# Varying a minibinder against the nitroimidazole reductase NimA

The target was the bacterial nitroimidazole reductase NimA, of the pyridoxamine 5'-phosphate oxidase superfamily.

Target sequence: MRRKDREMNKEFGLEVIDKSRYGIVSMIDEDNEPYGIPLSIVRDEENLYFHSAMDGRKVKALEKNPNVSVAFIGEVKVPENYTKEELDEIVKDESKAVLLISSVFTTQYESAVVKGKVKLVEDEEEKIKAMRLICEKYTPTKMSYFNMAIKAGLKRTNVYKIEIEEIKAKRKKYDRHGEEMKWGRME

Starting minibinder: GKFQSQDPFAEIGFVTFFQLLQAAENLVAENAAAPGGEKLNFDQLVERLAEVRDEMEAEAREALEEAEQ

Here is the predicted structure of the unmutated complex.
Amino acid sequence: MRRKDREMNKEFGLEVIDKSRYGIVSMIDEDNEPYGIPLSIVRDEENLYFHSAMDGRKVKALEKNPNVSVAFIGEVKVPENYTKEELDEIVKDESKAVLLISSVFTTQYESAVVKGKVKLVEDEEEKIKAMRLICEKYTPTKMSYFNMAIKAGLKRTNVYKIEIEEIKAKRKKYDRHGEEMKWGRME
Amino acid sequence: GKFQSQDPFAEIGFVTFFQLLQAAENLVAENAAAPGGEKLNFDQLVERLAEVRDEMEAEAREALEEAEQ
Repeated sequence: MRRKDREMNKEFGLEVIDKSRYGIVSMIDEDNEPYGIPLSIVRDEENLYFHSAMDGRKVKALEKNPNVSVAFIGEVKVPENYTKEELDEIVKDESKAVLLISSVFTTQYESAVVKGKVKLVEDEEEKIKAMRLICEKYTPTKMSYFNMAIKAGLKRTNVYKIEIEEIKAKRKKYDRHGEEMKWGRME
Repeated sequence: GKFQSQDPFAEIGFVTFFQLLQAAENLVAENAAAPGGEKLNFDQLVERLAEVRDEMEAEAREALEEAEQ
């Protein structure tokens, strides 16, 4: 069964991508087996970028089959809203049982799943732009060394682009009154 | 919040760009502390960084070969 009332719009999904520390890229390897790895990924508009070694299992897999699914996880929260004493009182009252489900024994989450195809970026200007975005996201304090590093190392780096073909976003969240925020409600 | 500066998923045998940025920072700091007659200009620092990259790649390749034994 699907929880359509937890679906979020595209703009929400893009925000989940931006706040995520990595994406889990699922691909089919050269032995036709599933291969899922976490990668440092940045977004620019409708494109995702990541950098890579120029050889290895990932590179061979993507040459054979460029189709990927990328999962991003945003905020994840198990509420800790009550003391032990408060919980002891809540469990005595059946009318408050919903508070246990919504506020204690739940995981609130945000997710986005992207479908797309991976392309090797060949244009040098696009490679440099992508590398700048990647480094700004993951190592912003070292950007004054970026030009030096580009000159010394860009030719030893693959840069891949994923054009987003489809994005599906979901959220499970409760407001301060214990009501689930369904159908995209932001309160 | 600050992002982590290292890509933990870089493949063995290769130097990630984050590692190269760290090496560049180290070289610039060493150069700033050097006596004036020993200071390198930008192009010389790029050449030195490429040498450091090659050393790092050689070490990473050796680690890969050891892991595959």

All structures and binding outcomes described here were computed rather than measured.

## 1. D54Q

Asp54, in the binder's second helix, formed a salt bridge with the target's Arg156. Replacing it with neutral glutamine left predicted binding about the same, so the starting design remained the parent. Gln54 made no lasting contact with the target. The bridge may have been dispensable because the binder's Glu57 also paired with Arg156.

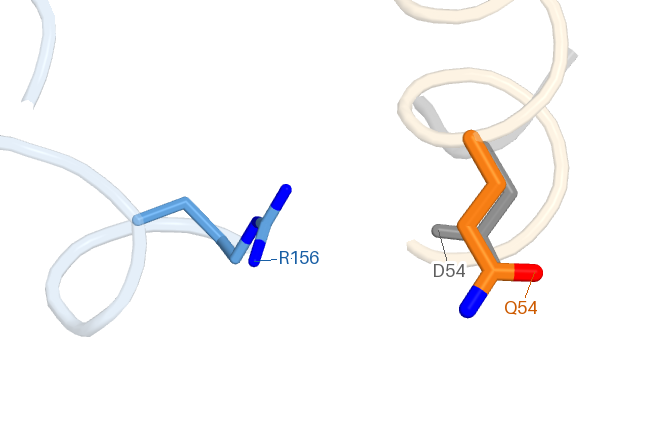
D54Q beside the target's Arg156, with the old side chain in gray, the new one in orange and the target residue in blue. Dashes in these pictures mark polar contacts in a single prediction; the discussion ignores those that don't recur across predictions.

## 2. Q22E

In the binder's first helix, Gln22 made a hydrogen bond to the target's Lys142. The change to glutamate was computed to be roughly neutral and was not kept. Although its charge might have suited a lysine, Glu22 only grazed Lys142, which already had an acidic partner in the binder's Glu25.

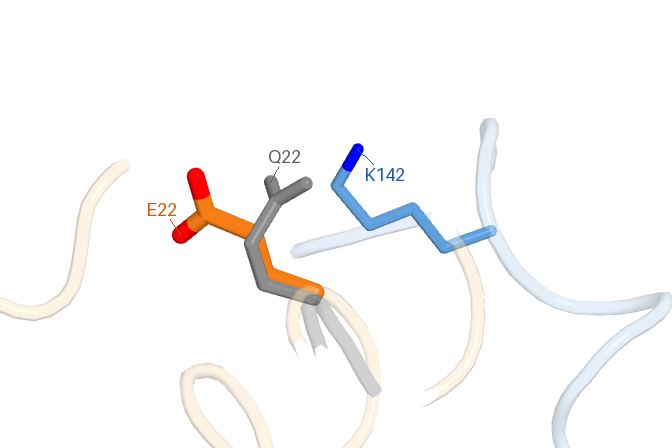
Q22E and the target's Lys142.

## 3. F17D

This mutant put aspartate in place of Phe17, a first-helix residue that lay against the target's Met131, Cys135, Phe146, Ala149 and Ile150 and hydrogen-bonded to His51 through its backbone. It was predicted to bind far worse, and the parent stayed.

The mutant could not be placed reliably on the target, so its contacts were unknown. A likely explanation was that a short, charged side chain could neither fill this hydrophobic pocket nor make up for the water it would shed on entering.

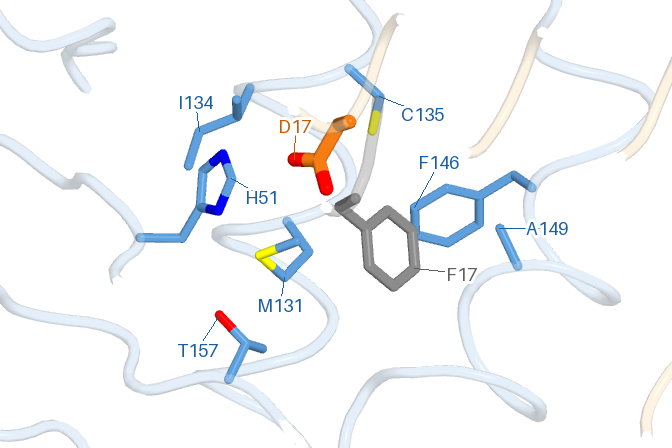
F17D with the target's His51, Met131, Ile134, Cys135, Phe146, Ala149 and Thr157.

## 4. L20I

Leu20, in the first helix, rested on the target's Ala149 and was exchanged for its isomer, isoleucine. The modelled interface improved, and this mutant became the parent.

Ile20 kept the contact with Ala149 and also reached the target's Gly153. Isoleucine branches closer to the backbone than leucine, which may have fitted the surface formed by these two small residues. Contacts shifted elsewhere too. In the binder's loop, Phe9 met the target's Leu39, Glu11 hydrogen-bonded to its Tyr35, and Phe14 touched its Gly56, while the losses included the bond from the binder's Phe17 backbone to the target's His51. The benefit may therefore have come partly from a small change in how the binder sat.

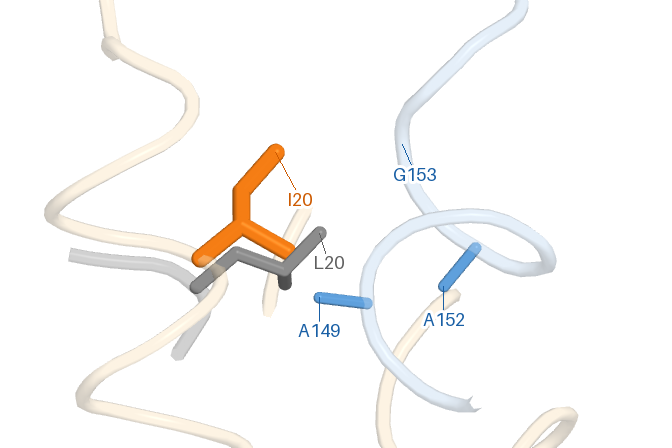
L20I next to the target's Ala149, Ala152 and Gly153.

## 5. F14E

The binder's loop residue Phe14 lay against Ala53, Asp55 and Gly56 of the target. Replacing it with glutamate was predicted to stabilize the complex, and the new parent carried both L20I and F14E.

Glu14 still touched the target's Ala53, but it also formed hydrogen bonds to that residue's backbone and to Ser52, plus a salt bridge with Lys58. Nearby, the binder's Glu11 settled against the target's Arg57 and Lys58, and the binder's Thr16 against the target's His51. This patch offered hydrogen bond donors and a positive charge, which a carboxylate could probably use better than a phenyl ring.

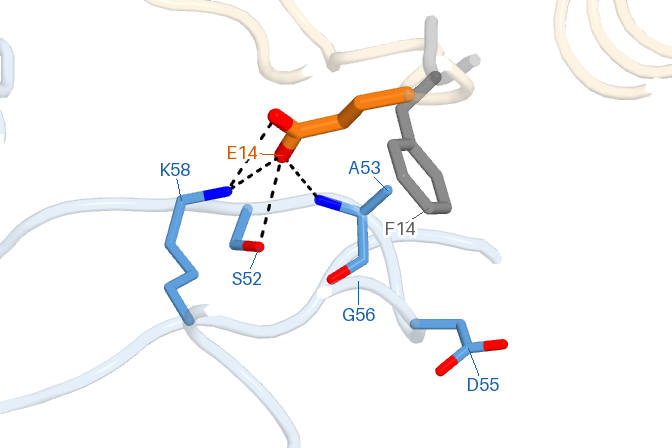
F14E among the target's Ser52, Ala53, Asp55, Gly56 and Lys58.

## 6. E11Q

In the same loop, Glu11 hydrogen-bonded to the target's Tyr35 and to the backbone of Arg57 and Lys58. It also leaned on those two residues and formed a salt bridge with Lys58. With glutamine in its place, predicted binding hardly changed, and the parent was retained.

Gln11 merely brushed Tyr35, and the binder's Glu14 lost its hydrogen bonds to the target's Ser52 and Ala53. The contacts did not explain why so many losses cost so little.

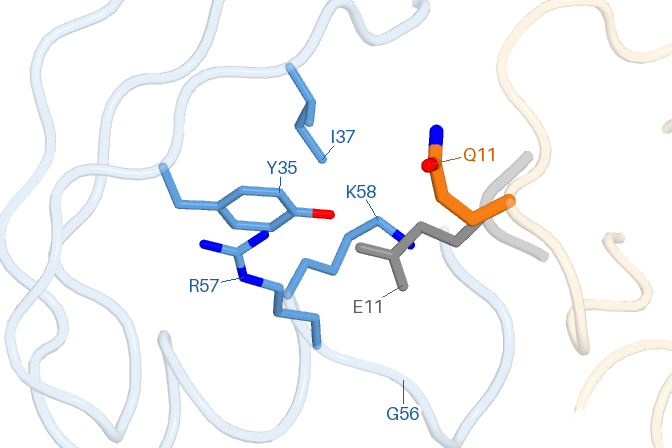
E11Q with the target's Tyr35, Ile37, Gly56, Arg57 and Lys58.

## 7. F42Q

Phe42, in the second helix, sat on the target's Met148 and Lys151. A glutamine here was predicted neither to stabilize nor to destabilize the complex appreciably, and it was not carried forward.

Gln42 had no consistent contact with the target, whose Met148 lost touch with the binder's Val46 but gained the binder's Leu27. The aromatic ring apparently added little, perhaps because several other binder side chains surrounded that methionine.

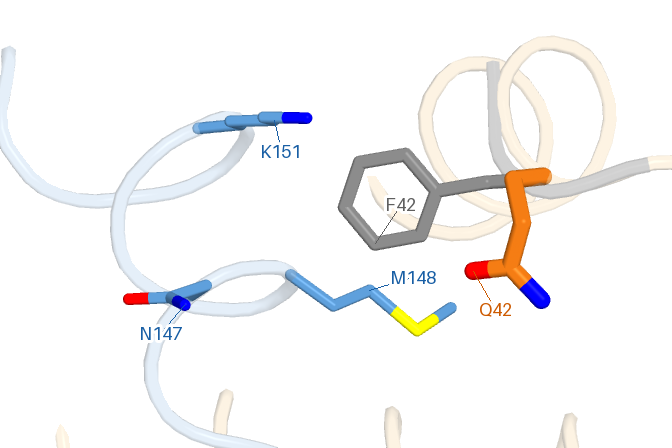
F42Q near the target's Asn147, Met148 and Lys151.

## 8. V46I

One turn along the second helix, Val46 contacted the target's Met148, Lys151 and Ala152. Enlarging it to isoleucine was computed to be about neutral, so valine stayed. Of the three partners, Ile46 kept only Lys151, while the binder's Leu27 picked up Met148. The extra carbon seemed to redistribute the packing without improving it.

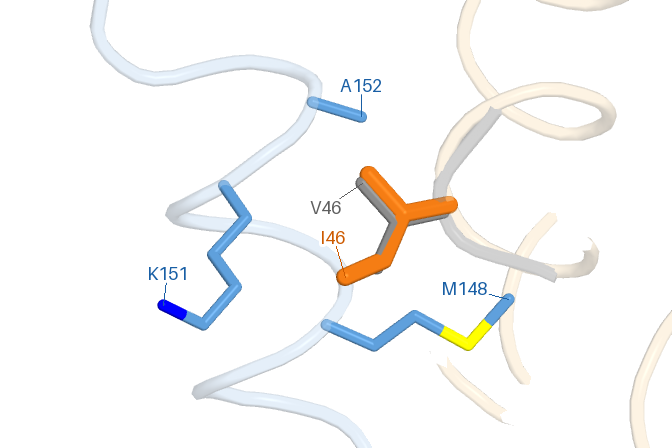
V46I with the target's Met148, Lys151 and Ala152.

## 9. D54N

Here the binder's Asp54, a salt bridge partner of the target's Arg156, became asparagine, which has nearly the same shape but no charge. The mutant was predicted to bind about as well as the parent and was set aside. Asn54 made only glancing contact with Arg156. Together with D54Q, this suggested that the charge at position 54 mattered little.

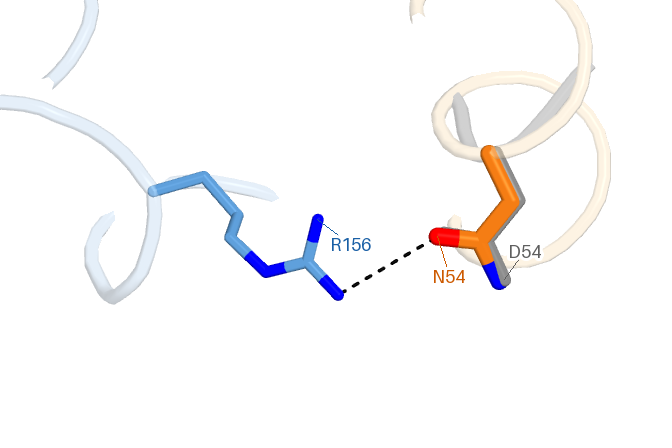
D54N beside the target's Arg156.

## 10. E57W

Glu57, in the second helix, made the other salt bridge to the target's Arg156 and was replaced with tryptophan. The modelled interface deteriorated, and the parent was kept.

Trp57 lay against Arg156, but the charge pairing was gone, as was the contact between the binder's Thr16 and the target's His51. Aromatic rings can stack well on arginine, yet here that seemed a poor substitute for the acid. Either the lost charge or the added bulk could have been responsible.

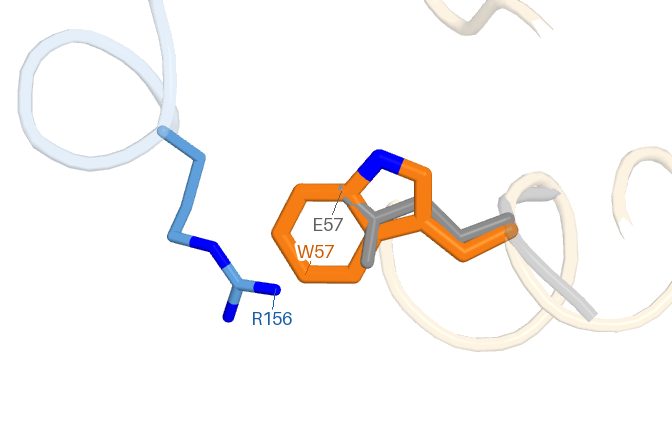
E57W and the target's Arg156.

## 11. F17L

In the current parent, the binder's Phe17 touched the target's Met131, Cys135, Phe146, Ala149, Ile150 and Gly153, and its backbone again bonded to His51. Leucine, a smaller but still hydrophobic replacement, was predicted to destabilize the complex and was not adopted.

Leu17 preserved the backbone hydrogen bond but packed against Met131 alone. The penalty was milder than the earlier one for aspartate, suggesting that hydrophobic character helped but that the pocket also called for the reach and breadth of a ring.

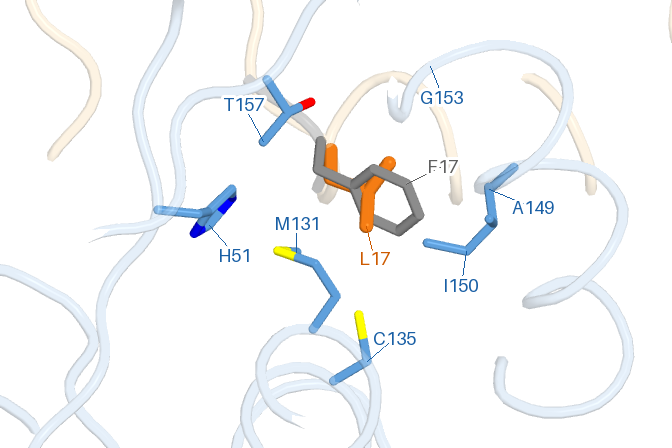
F17L among the target's His51, Met131, Cys135, Ala149, Ile150, Gly153 and Thr157.

## 12. F42M

Flexible, nonpolar methionine took the place of the binder's Phe42, which had covered the target's Met148 and Lys151. The modelled interface was about as good as before, and the parent stood.

Met42 held on to Met148 but not Lys151, and the binder's Leu27 again took over from Val46 in touching the target's methionine. Since glutamine had fared similarly without a steady contact, packing from position 42 appeared optional.

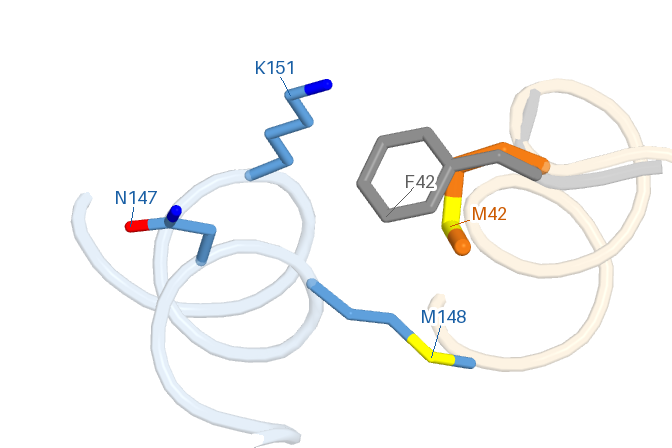
F42M with the target's Asn147, Met148 and Lys151.

## 13. F42E

The binder's Phe42 was next changed to glutamate, placing a negative charge where the ring had met the target's Met148 and Lys151. The replacement was computed to make little difference and was not retained.

Glu42 formed neither a salt bridge with Lys151 nor any other persistent target contact. On the binder, Val28 and Val46 let go of the target's Met148, while Leu27 reached it. The glutamate probably stayed in solvent, where its charge would bring little cost or benefit.

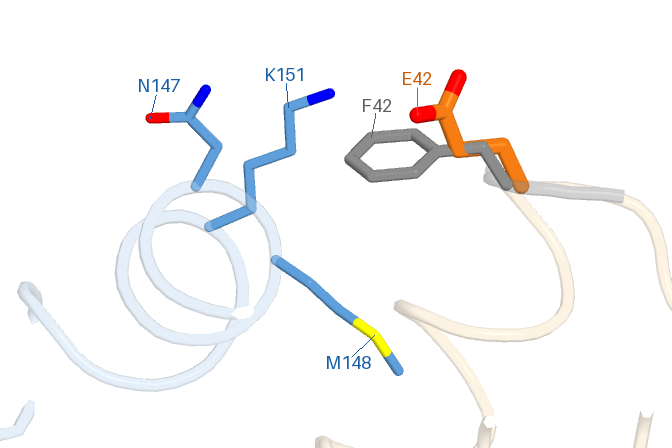
F42E near the target's Asn147, Met148 and Lys151.

## 14. V46R

This mutant swapped the binder's Val46, which sat against the target's Met148, Lys151 and Ala152, for arginine. The replacement was computed to be unfavorable, leaving the parent in place.

Arg46 touched only Lys151, bringing two positive charges close together, and the binder's Leu45 lost its contact with the target's Met148. Isoleucine at position 46 had given up the same two partners without a penalty, so charge repulsion, perhaps with the added length, was the likelier cause.

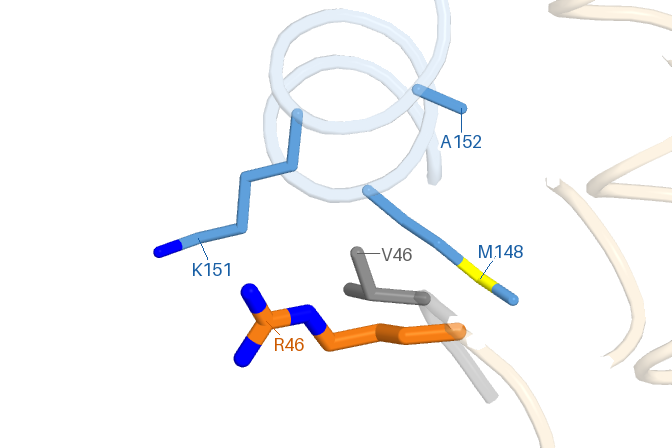
V46R next to the target's Met148, Lys151 and Ala152.

## 15. N26K

Asn26, in the first helix, had no regular contact with the target. With lysine there, the binder was predicted to bind much as before, and the parent was unchanged. Lys26 likewise stayed clear of the target, which probably explained the tolerance. The hydrogen bond between the binder's Gln22 and the target's Lys142 disappeared at no evident cost, in line with Q22E.

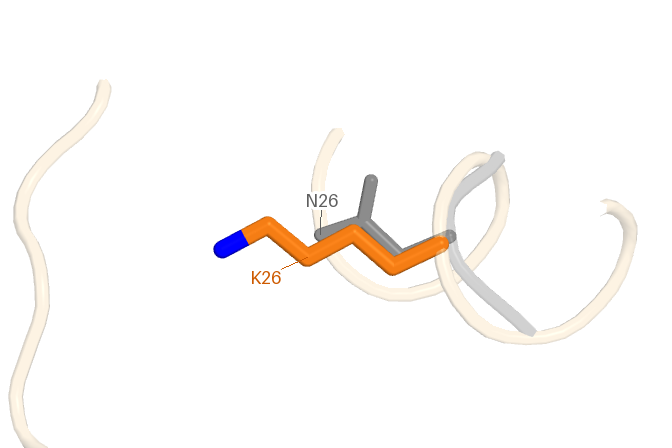
N26K on the binder, with no target residue near enough to be drawn.

## The best design

The best design overall was mutant 5, which carried L20I and F14E. It had a confidently modelled interface and was predicted to bind far better than the starting minibinder.

Final sequence: GKFQSQDPFAEIGEVTFFQILQAAENLVAENAAAPGGEKLNFDQLVERLAEVRDEMEAEAREALEEAEQ

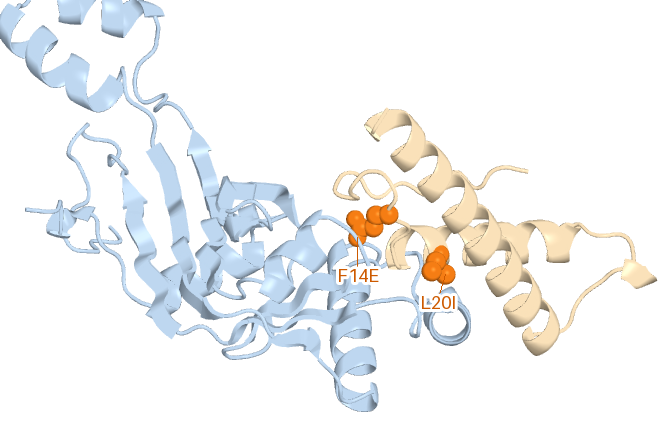
The whole final complex, with NimA in pale blue, the binder in pale orange and the side chains introduced by F14E and L20I as orange spheres.

## What NimA wanted from a binder

The predictions favored a large aromatic side chain at binder position 17, filling the pocket around the target's Met131, Cys135 and Ala149. Beside it, isoleucine was preferred to leucine at position 20, over the target's Ala149 and Gly153. The binder's Phe18 and Leu21 extended this hydrophobic face in the models, although neither was varied.

Around that core, the predictions favored glutamate in two places: at binder position 14, facing the target's Ser52, Ala53 and Lys58, and at position 57, facing its Arg156. Each was compared only with an aromatic residue. Position 46 did well with a modest nonpolar side chain, either valine or isoleucine. Binder positions 11, 22, 26, 42 and 54 tolerated the single replacements tried, so a contact seen in a model was not always one that mattered.

The changes to avoid, according to the predictions, were a smaller or charged side chain at binder position 17, a bulky ring in place of the acid at 14 or 57, and a long, positive side chain at 46 beside the target's Lys151.